# Designing a minibinder against a BsuPI-related putative proteinase inhibitor

Target, a BsuPI-related putative proteinase inhibitor from Bacillaceae: MKNLRPSLILNESDDENLIFTYEIKNEGSEIAILHFNTSQLYEFEISSRELGRVYRYSDGKFFLQVLKEIRILPGESLSFDIKLPSLSKGEYTFTIWLVAQEGNQFVQSQRFNVQ

Starting binder: GNYRLLKKVVVKYPKNISQDELNEKLKETMFYLKEKYKGKKIKIVITIYAEGDYLVVEFSVLEELEENQ

Backbone model:
Amino acid sequence: MKNLRPSLILNESDDENLIFTYEIKNEGSEIAILHFNTSQLYEFEISSRELGRVYRYSDGKFFLQVLKEIRILPGESLSFDIKLPSLSKGEYTFTIWLVAQEGNQFVQSQRFNVQ
Amino acid sequence: GNYRLLKKVVVKYPKNISQDELNEKLKETMFYLKEKYKGKKIKIVITIYAEGDYLVVEFSVLEELEENQ
């Protein structure tokens, strides 16, 4: 999907809460339409060098089997604030993507530390 | 097959609604619409977009029409 720009920014809301902001901005002049087969919009995983994957968002969740589309107007964004689960002290990688039909979509990944 | 629009339901949520909460709200509305139109062959299509401070969710309830040649 041309002119859709993903970004991922780590923010702190409180000392003990880590929040990623995941954004897909339409920098083009045309409406962008993304199609989804279920009610799930994004997937994310958290991994560490020592333990591999320690968290996956969709685990234990139920999503509707429904056709959806999301429209992003020129200059607008699809944006999510994602509160991380509690994690032990260590180094981790956060990886997130949209689960849209249009294939491997807007993967963003960022290393972060828990103190 | 061919479809006609029976109803469009528009619901607005805070733009910052979580995916978990949105999923629960979609389930509630889908259940309501399926019960309301049981007995008809329907397909529900969901369109989502941002508008001002809202995330707008449109449910389009489409009825399947009989085959025409």
């Amino acid at each position: 999907m041309k002119n859709l720009r993903p970004s991922l920014i780590l923010n702190e809301s409180d000392d003990e809460n880590l929040i990623f902001t995941y954004e897909i901005k339409n920098e083009g002049s045309e409406i962008a339409i993304l199609h989804f087969n279920t009610s799930q919009l994004y997937e994310f995983e958290i991994s560490s060098r020592e333990l591999g994957r320690v968290y996956r968002y969709s685990d234990g969740k139920f999503f509707l089997q429904v056709l959806k589309e999301i429209r992003i107007l020129p200059g607008e964004s699809l944006s999510f604030d994602i509160k991380l689960p509690s994690l032990s002290k260590g180094e981790y990688t956060f990886t997130i993507w949209l689960v849209a039909q249009e294939g491997n979509q807007f993967v963003q990944s960022q290393r972060f530390n828990v103190q | 097959g061919n479809y006609r629009l029976l109803k469009k339901v528009v619901v607005k949520y805070p733009k910052n609604i979580s995916q978990d909460e949105l999923n629960e709200k979609l389930k509630e509305t889908m259940f309501y619409l399926k019960e309301k139109y049981k007995g008809k062959k329907i397909k529900i299509v969901i369109t989502i977009y941002a508008e001002g401070d809202y995330l707008v969710v449109e449910f389009s309830v489409l009825e399947e029409l009989e085959e025409n040649q």

All structures and binding changes described here were predicted by computation, not observed in experiments.

## Variant 1

The first mutations were Asn23Asp, Ile44Leu and Val45Met. Asn23, in the binder's first helix, hydrogen-bonded to target Ser39 and the Phe62 backbone. Ile44 and Val45, in its second strand, grazed the target around Leu67.

The model estimated that these mutations diminished binding, so the starting binder remained the parent sequence, the best design so far. Asp23 lost both hydrogen bonds, perhaps because aspartate lacks an amide donor, although the strand mutations could also have contributed.

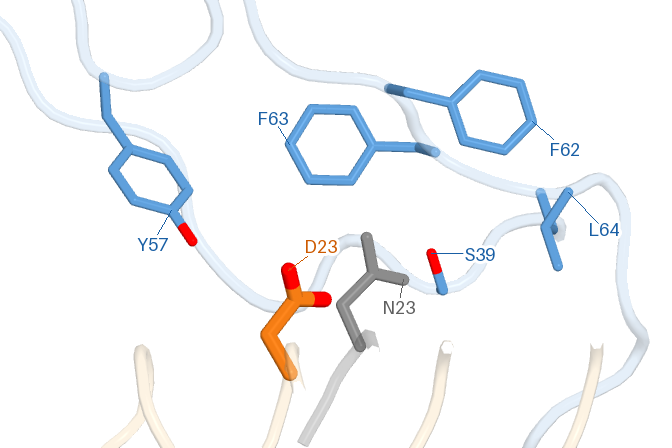
Asn23Asp near target Ser39, Phe62 and Phe63, with the old side chain gray, the new one orange and target residues blue. Each close-up shows one of several predicted models, with close polar atoms joined by dashes; a bond that most other predictions lack is treated as absent in the text.

## Variant 2

Asp20Leu and Lys27Leu in the helix accompanied Ile44Arg at the interface's fringe. Asp20 hydrogen-bonded to target Tyr57, while Lys27 bonded to the target's Phe62 backbone and lay against Phe62 and Leu64.

The prediction for this trio: a far worse binder. It could not be placed reliably on the target. Leucine side chains cannot form either hydrogen bond, which may have been part of the cost.

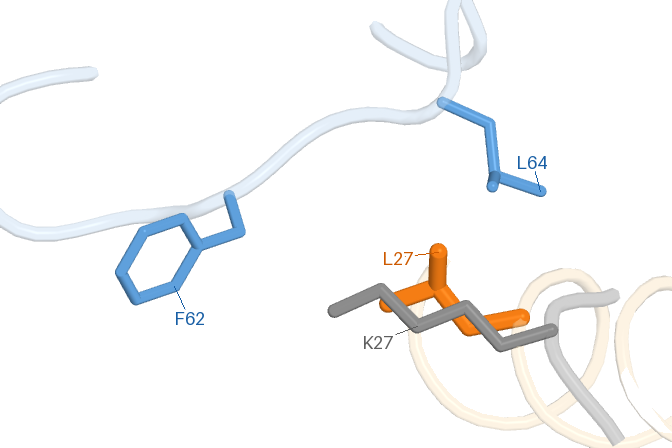
Lys27Leu beside target Phe62 and Leu64.

## Variant 3

This variant combined Gln19Ser, Ile48Asn and Tyr49Arg. Helix residue Gln19 hydrogen-bonded to target Tyr57 and the backbone of Leu41 and Tyr42. In the binder's strand, Ile48 touched target Lys68 and paired backbones with Glu69 and Arg71, while Tyr49 rested on that arginine.

Once the binder took on these mutations, its predicted engagement was severely impaired. No dependable binding arrangement emerged. Serine may have been too short, or asparagine too polar, to replace the original contacts.

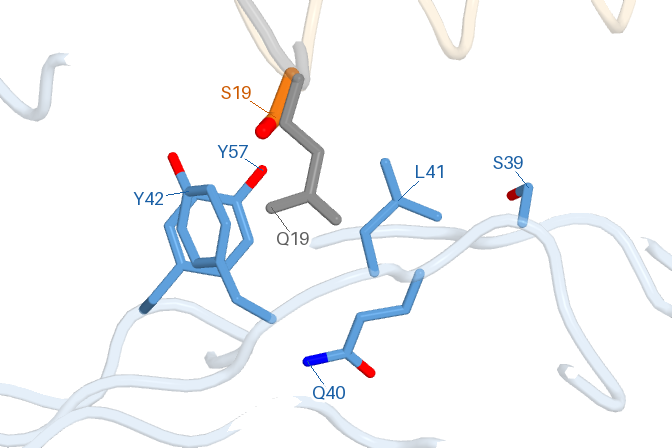
Gln19Ser, overlaid on the parent sequence's pose, near target Leu41, Tyr42 and Tyr57.

## Variant 4

Leu22Arg and Met30Ile altered the helix, and Ile48Leu the strand. Leu22 brushed target Leu41, Met30 sat against target Leu64 and Val66, and Ile48 met target Lys68.

Modelled binding under these mutations was impaired. The binder's position became uncertain, leaving no contacts to show which mutation mattered.

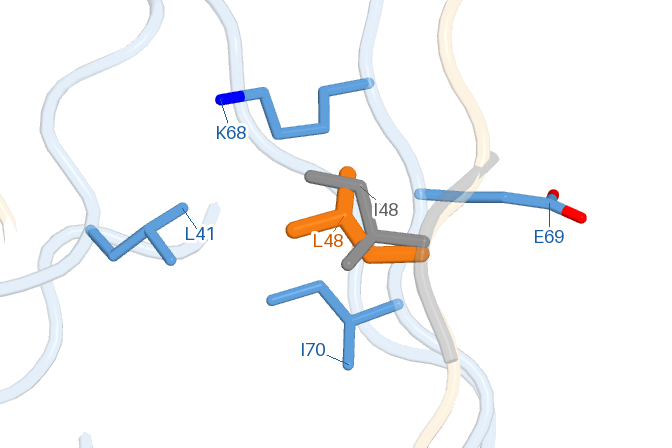
Ile48Leu near target Leu41, Lys68 and Ile70.

## Variant 5

Val45Leu, Ile46Lys and Ile48Met all fell in the second strand. Val45 made little contact, but both isoleucines paired with the target's backbone, and Ile46 also leaned on target Val66 and Lys68.

With these applied, binding was expected to be greatly reduced. The modelled complex was unreliable, but a new positive charge beside target Lys68 was one plausible liability.

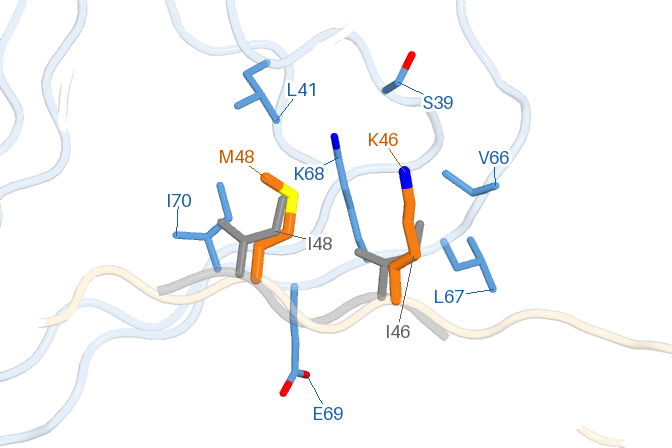
Ile48Met and Ile46Lys along target Val66 through Ile70.

## Variant 6

Next came Lys34Leu, Lys43Phe and Thr47Ser. Helix residue Lys34 had no consistent partner. In the strand, Lys43 skimmed target Leu67, and Thr47 rested against target Glu69 and Arg71.

The model estimated that the set weakened binding, and it found no convincing placement. Losing threonine's methyl group may have cost packing and strand stability, though that mutation was not isolated.

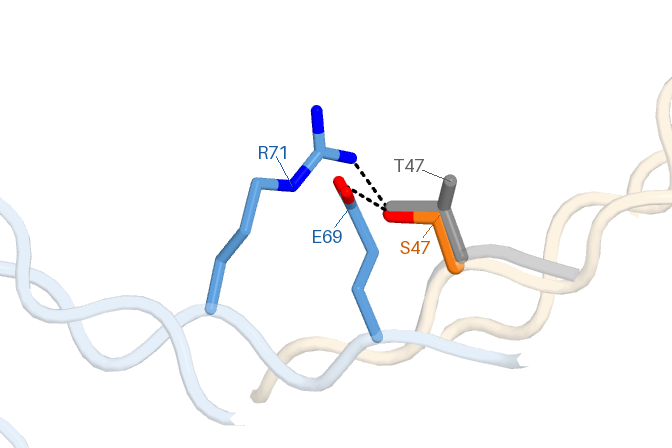
Thr47Ser beside target Glu69 and Arg71.

## Variant 7

Met30Val alone shortened the helix side chain that touched target Leu64 and Val66.

The computed result: a better binder, and the new parent sequence. Val30 kept only the Leu64 contact, so added contacts did not explain the gain. A compact side chain may have fitted this target loop more easily than flexible methionine.

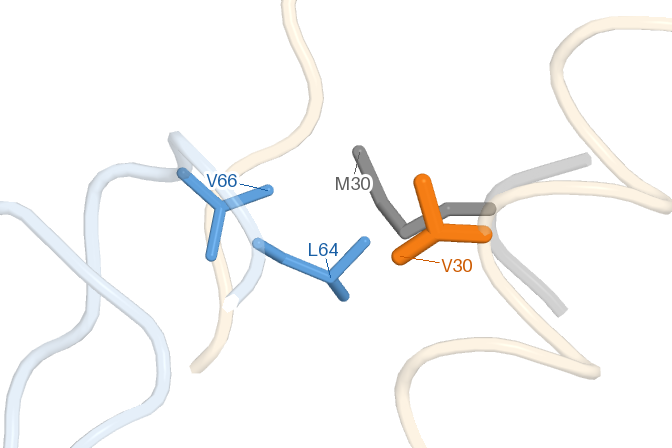
Met30Val beside target Leu64 and Val66.

## Variant 8

Ile48Arg replaced the strand residue that lay against target Lys68 and paired with Glu69 and Arg71.

When the binder took on this mutation, its predicted engagement fell sharply. No trustworthy arrangement remained. A long, positive side chain probably suited neither target Lys68 nor the hydrophobic residues nearby.

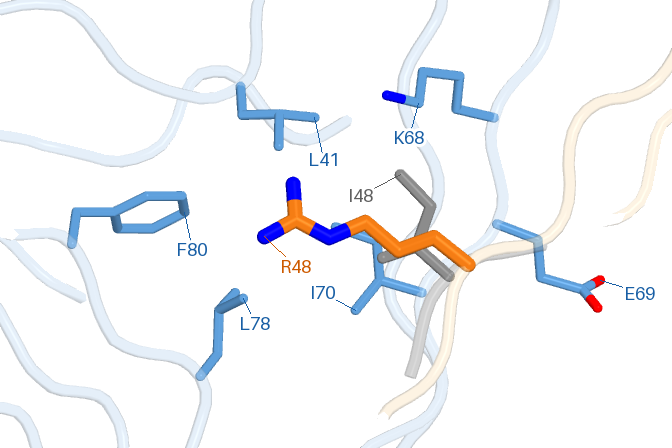
Ile48Arg near target Leu41, Lys68, Ile70, Leu78 and Phe80.

## Variant 9

Asp20Glu came with the strand mutations Ile44Thr and Ala50Ile. Asp20 touched and hydrogen-bonded to target Tyr57. Ile44 only grazed target Leu67, as Ala50 did target Arg71 and Ser77.

Binding under this combination was predicted to suffer. Glu20 kept the Tyr57 interactions, Thr44 and Ile50 stayed marginal, and binder Ile48 gained contact with target Ile70. These contacts did not explain the decline.

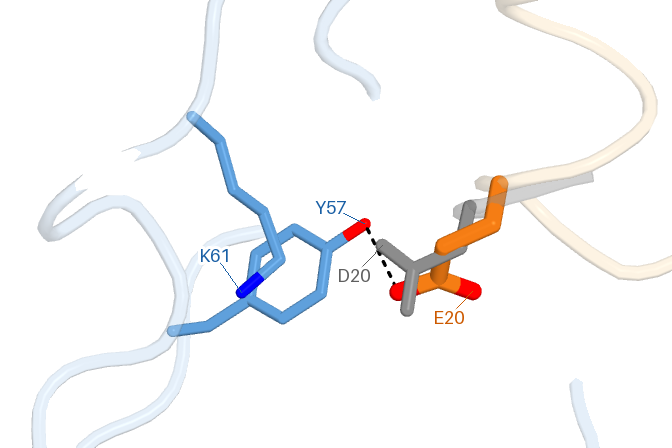
Asp20Glu near target Tyr57 and Lys61.

## Variant 10

Leu26Glu put a negative charge at a helix position that lightly touched target Ser39, Leu64 and Lys68.

With it applied, computed binding was enhanced, and the mutation joined the parent sequence. Glu26 formed a salt bridge with target Lys68. This charge pairing apparently outweighed the loss of binder Asn23's hydrogen bonds.

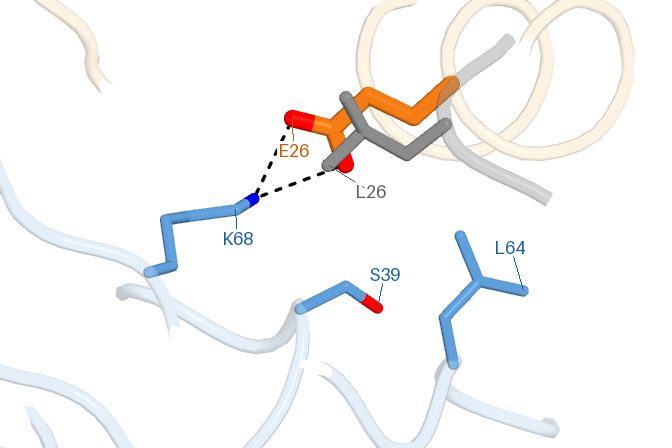
Leu26Glu near target Ser39, Leu64 and Lys68.

## Variant 11

Val56Ala trimmed a residue in the binder's third strand that had no lasting target contact.

The model estimated that binding was essentially unchanged, and the mutation was not kept. Ala56 also stayed off the interface, which probably accounted for the tolerance, although binder Asn23 lost its packing against target Phe63.

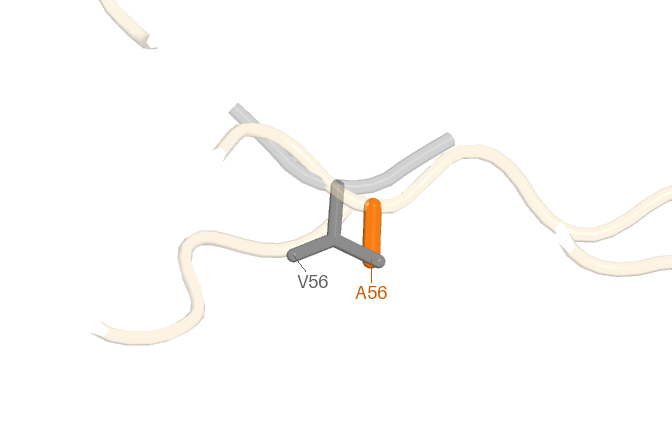
Val56Ala, with no target residue close enough to show.

## Variant 12

Lys43Glu, Val45Lys and Ala50Leu changed the second strand. Lys43 by now rested on target Leu67, which Val45 only brushed, and Ala50 skimmed target Arg71, Glu76 and Ser77.

The prediction: a better binder, so all three were carried forward. Lys45 formed a salt bridge with target Glu69, and Leu50 settled against target Glu76. Glu43 made no stable contact, and binder Tyr49 lost its packing with target Arg71. The new charge pair may have helped, but no mutation was tested separately.

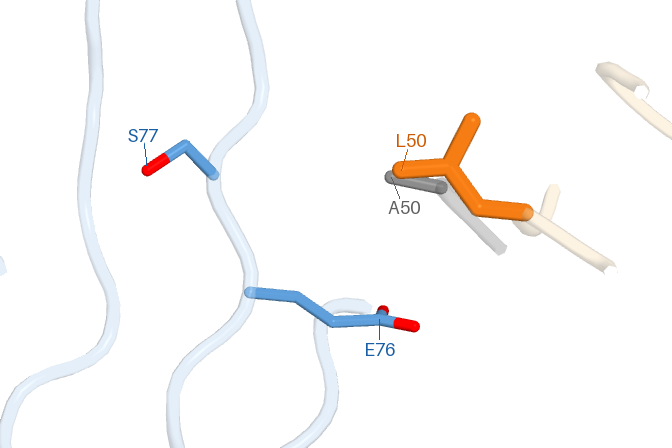
Ala50Leu beside target Glu76 and Ser77.

## Variant 13

This variant carried Lys27Phe, Ile48Leu and Glu66Asp. Lys27 bonded to the target's Phe62 backbone and touched Phe62 and Leu64. Ile48 met target Lys68, while Glu66, in a binder loop, had no regular target partner.

Once the binder took on these mutations, its modelled engagement was enhanced, making this the parent sequence. Phe27 gave up the hydrogen bond but nestled against target Phe62, Phe63 and Leu64. Leu48 kept the backbone pairing and also reached target Ile70. Binder Asn23 regained its hydrogen bonds, and Thr47 bonded to target Glu69 as Lys45 lost its salt bridge.

Broader hydrophobic contact was a likely reason. Ile48Leu had also appeared in the unfavorable variant 4, so its own contribution remained unclear.

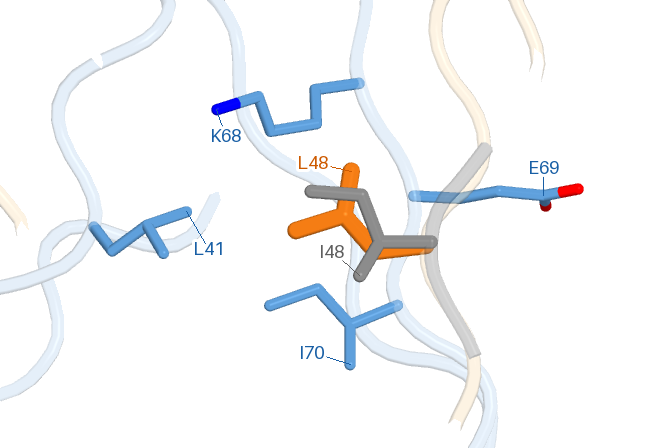
Ile48Leu beside target Lys68, Glu69 and Ile70.

## Variant 14

Gln19Ile, Asp20Lys and Asn23Ile replaced a polar cluster on the helix. Gln19 hydrogen-bonded to the target's Leu41 and Tyr42 backbone, Asp20 to its Tyr57, and Asn23 to its Ser39 and Phe62 backbone.

Predicted binding under these mutations was greatly impaired. All those bonds vanished. Ile19 instead touched target Phe80, and binder Phe27 left target Phe63, suggesting that the helix had shifted. New contacts with target Val66 and Leu67 did not compensate.

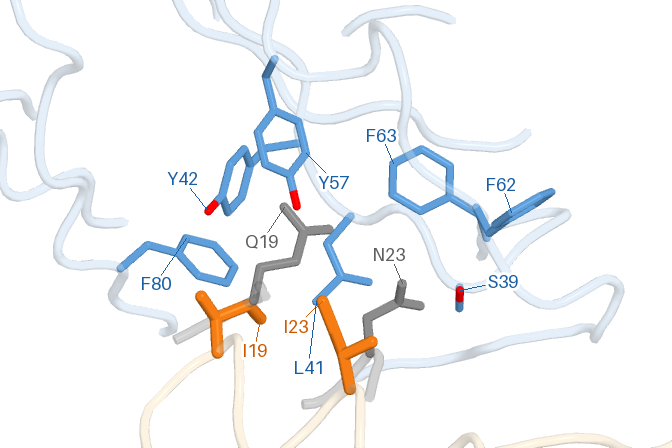
Gln19Ile and Asn23Ile with target Ser39, Leu41, Tyr42, Tyr57 and Phe80.

## Variant 15

Asn23Ile was then made alone, removing the amide that bonded to target Ser39 and Phe62 and lay against Phe63.

With it applied, binding was predicted to be roughly maintained, and the parent sequence stood. Ile23 packed against target Ser39 and Phe63, perhaps offsetting the lost bonds. The drop in variant 14 therefore probably involved the mutations at position 19, 20 or both.

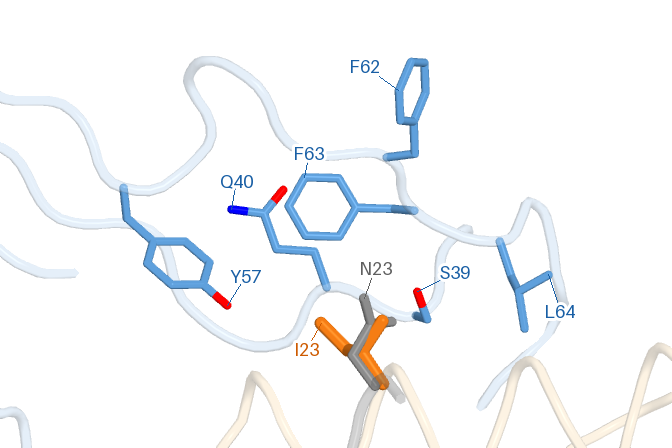
Asn23Ile near target Ser39, Phe62 and Phe63.

## Variant 16

Asn23Leu replaced the same hydrogen-bonding residue with an isomer of isoleucine.

The model estimated that this diminished binding. Like Ile23, Leu23 touched target Ser39 and Phe63. Target Glu69 regained its salt bridge with binder Lys45 but lost its hydrogen bond to Thr47. Side-chain shape may have mattered, though the local contacts did not distinguish the isomers.

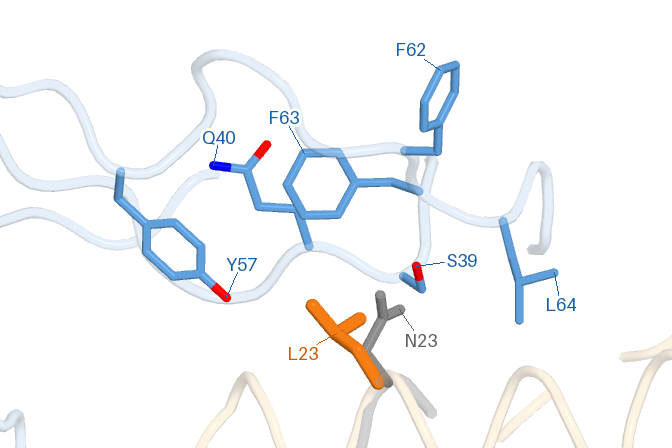
Asn23Leu near target Ser39, Phe62 and Phe63.

## What the predictions favored

Variant 13 was the best design overall, predicted to bind far better than the start, with a confidently modelled interface. It carried Leu26Glu, Lys27Phe, Met30Val, Lys43Glu, Val45Lys, Ile48Leu, Ala50Leu and Glu66Asp.

Final binder: GNYRLLKKVVVKYPKNISQDELNEKEFETVFYLKEKYKGKKIEIKITLYLEGDYLVVEFSVLEELDENQ

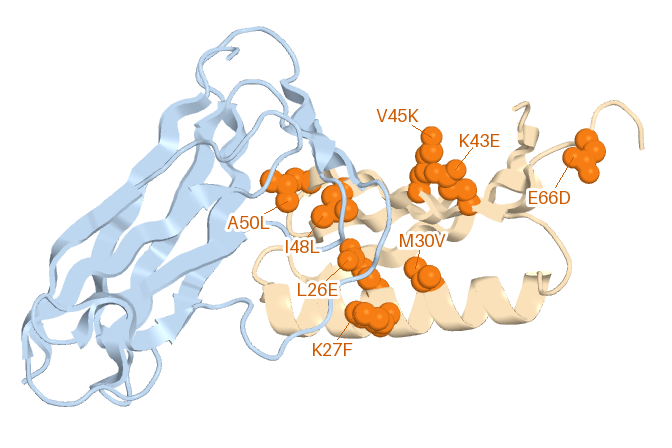
The final complex, with the target pale blue, the binder pale orange and side chains that differ from the start as orange spheres.

The predictions favored a binder strand paired with the target's backbone at Leu67, Glu69 and Arg71, carrying isoleucine at 46, threonine at 47 and leucine or isoleucine at 48. On the binder's helix, they favored hydrogen-bonding side chains at 19 and 20, and asparagine at 23, where isoleucine was tolerated. Glutamate at 26, facing target Lys68, and compact valine at 30, facing target Leu64, each helped as a single mutation. Phenylalanine at 27 appeared to suit the target's hydrophobic loop, but it was supported only in combination, as were the mutations at 43, 45 and 50.

The clearest choices to avoid in the binder were arginine at 48 and, less severely, leucine at 23. Predictions for combined mutations also argued against lysine at 46 and against removing the hydrogen bonds at 19 and 20.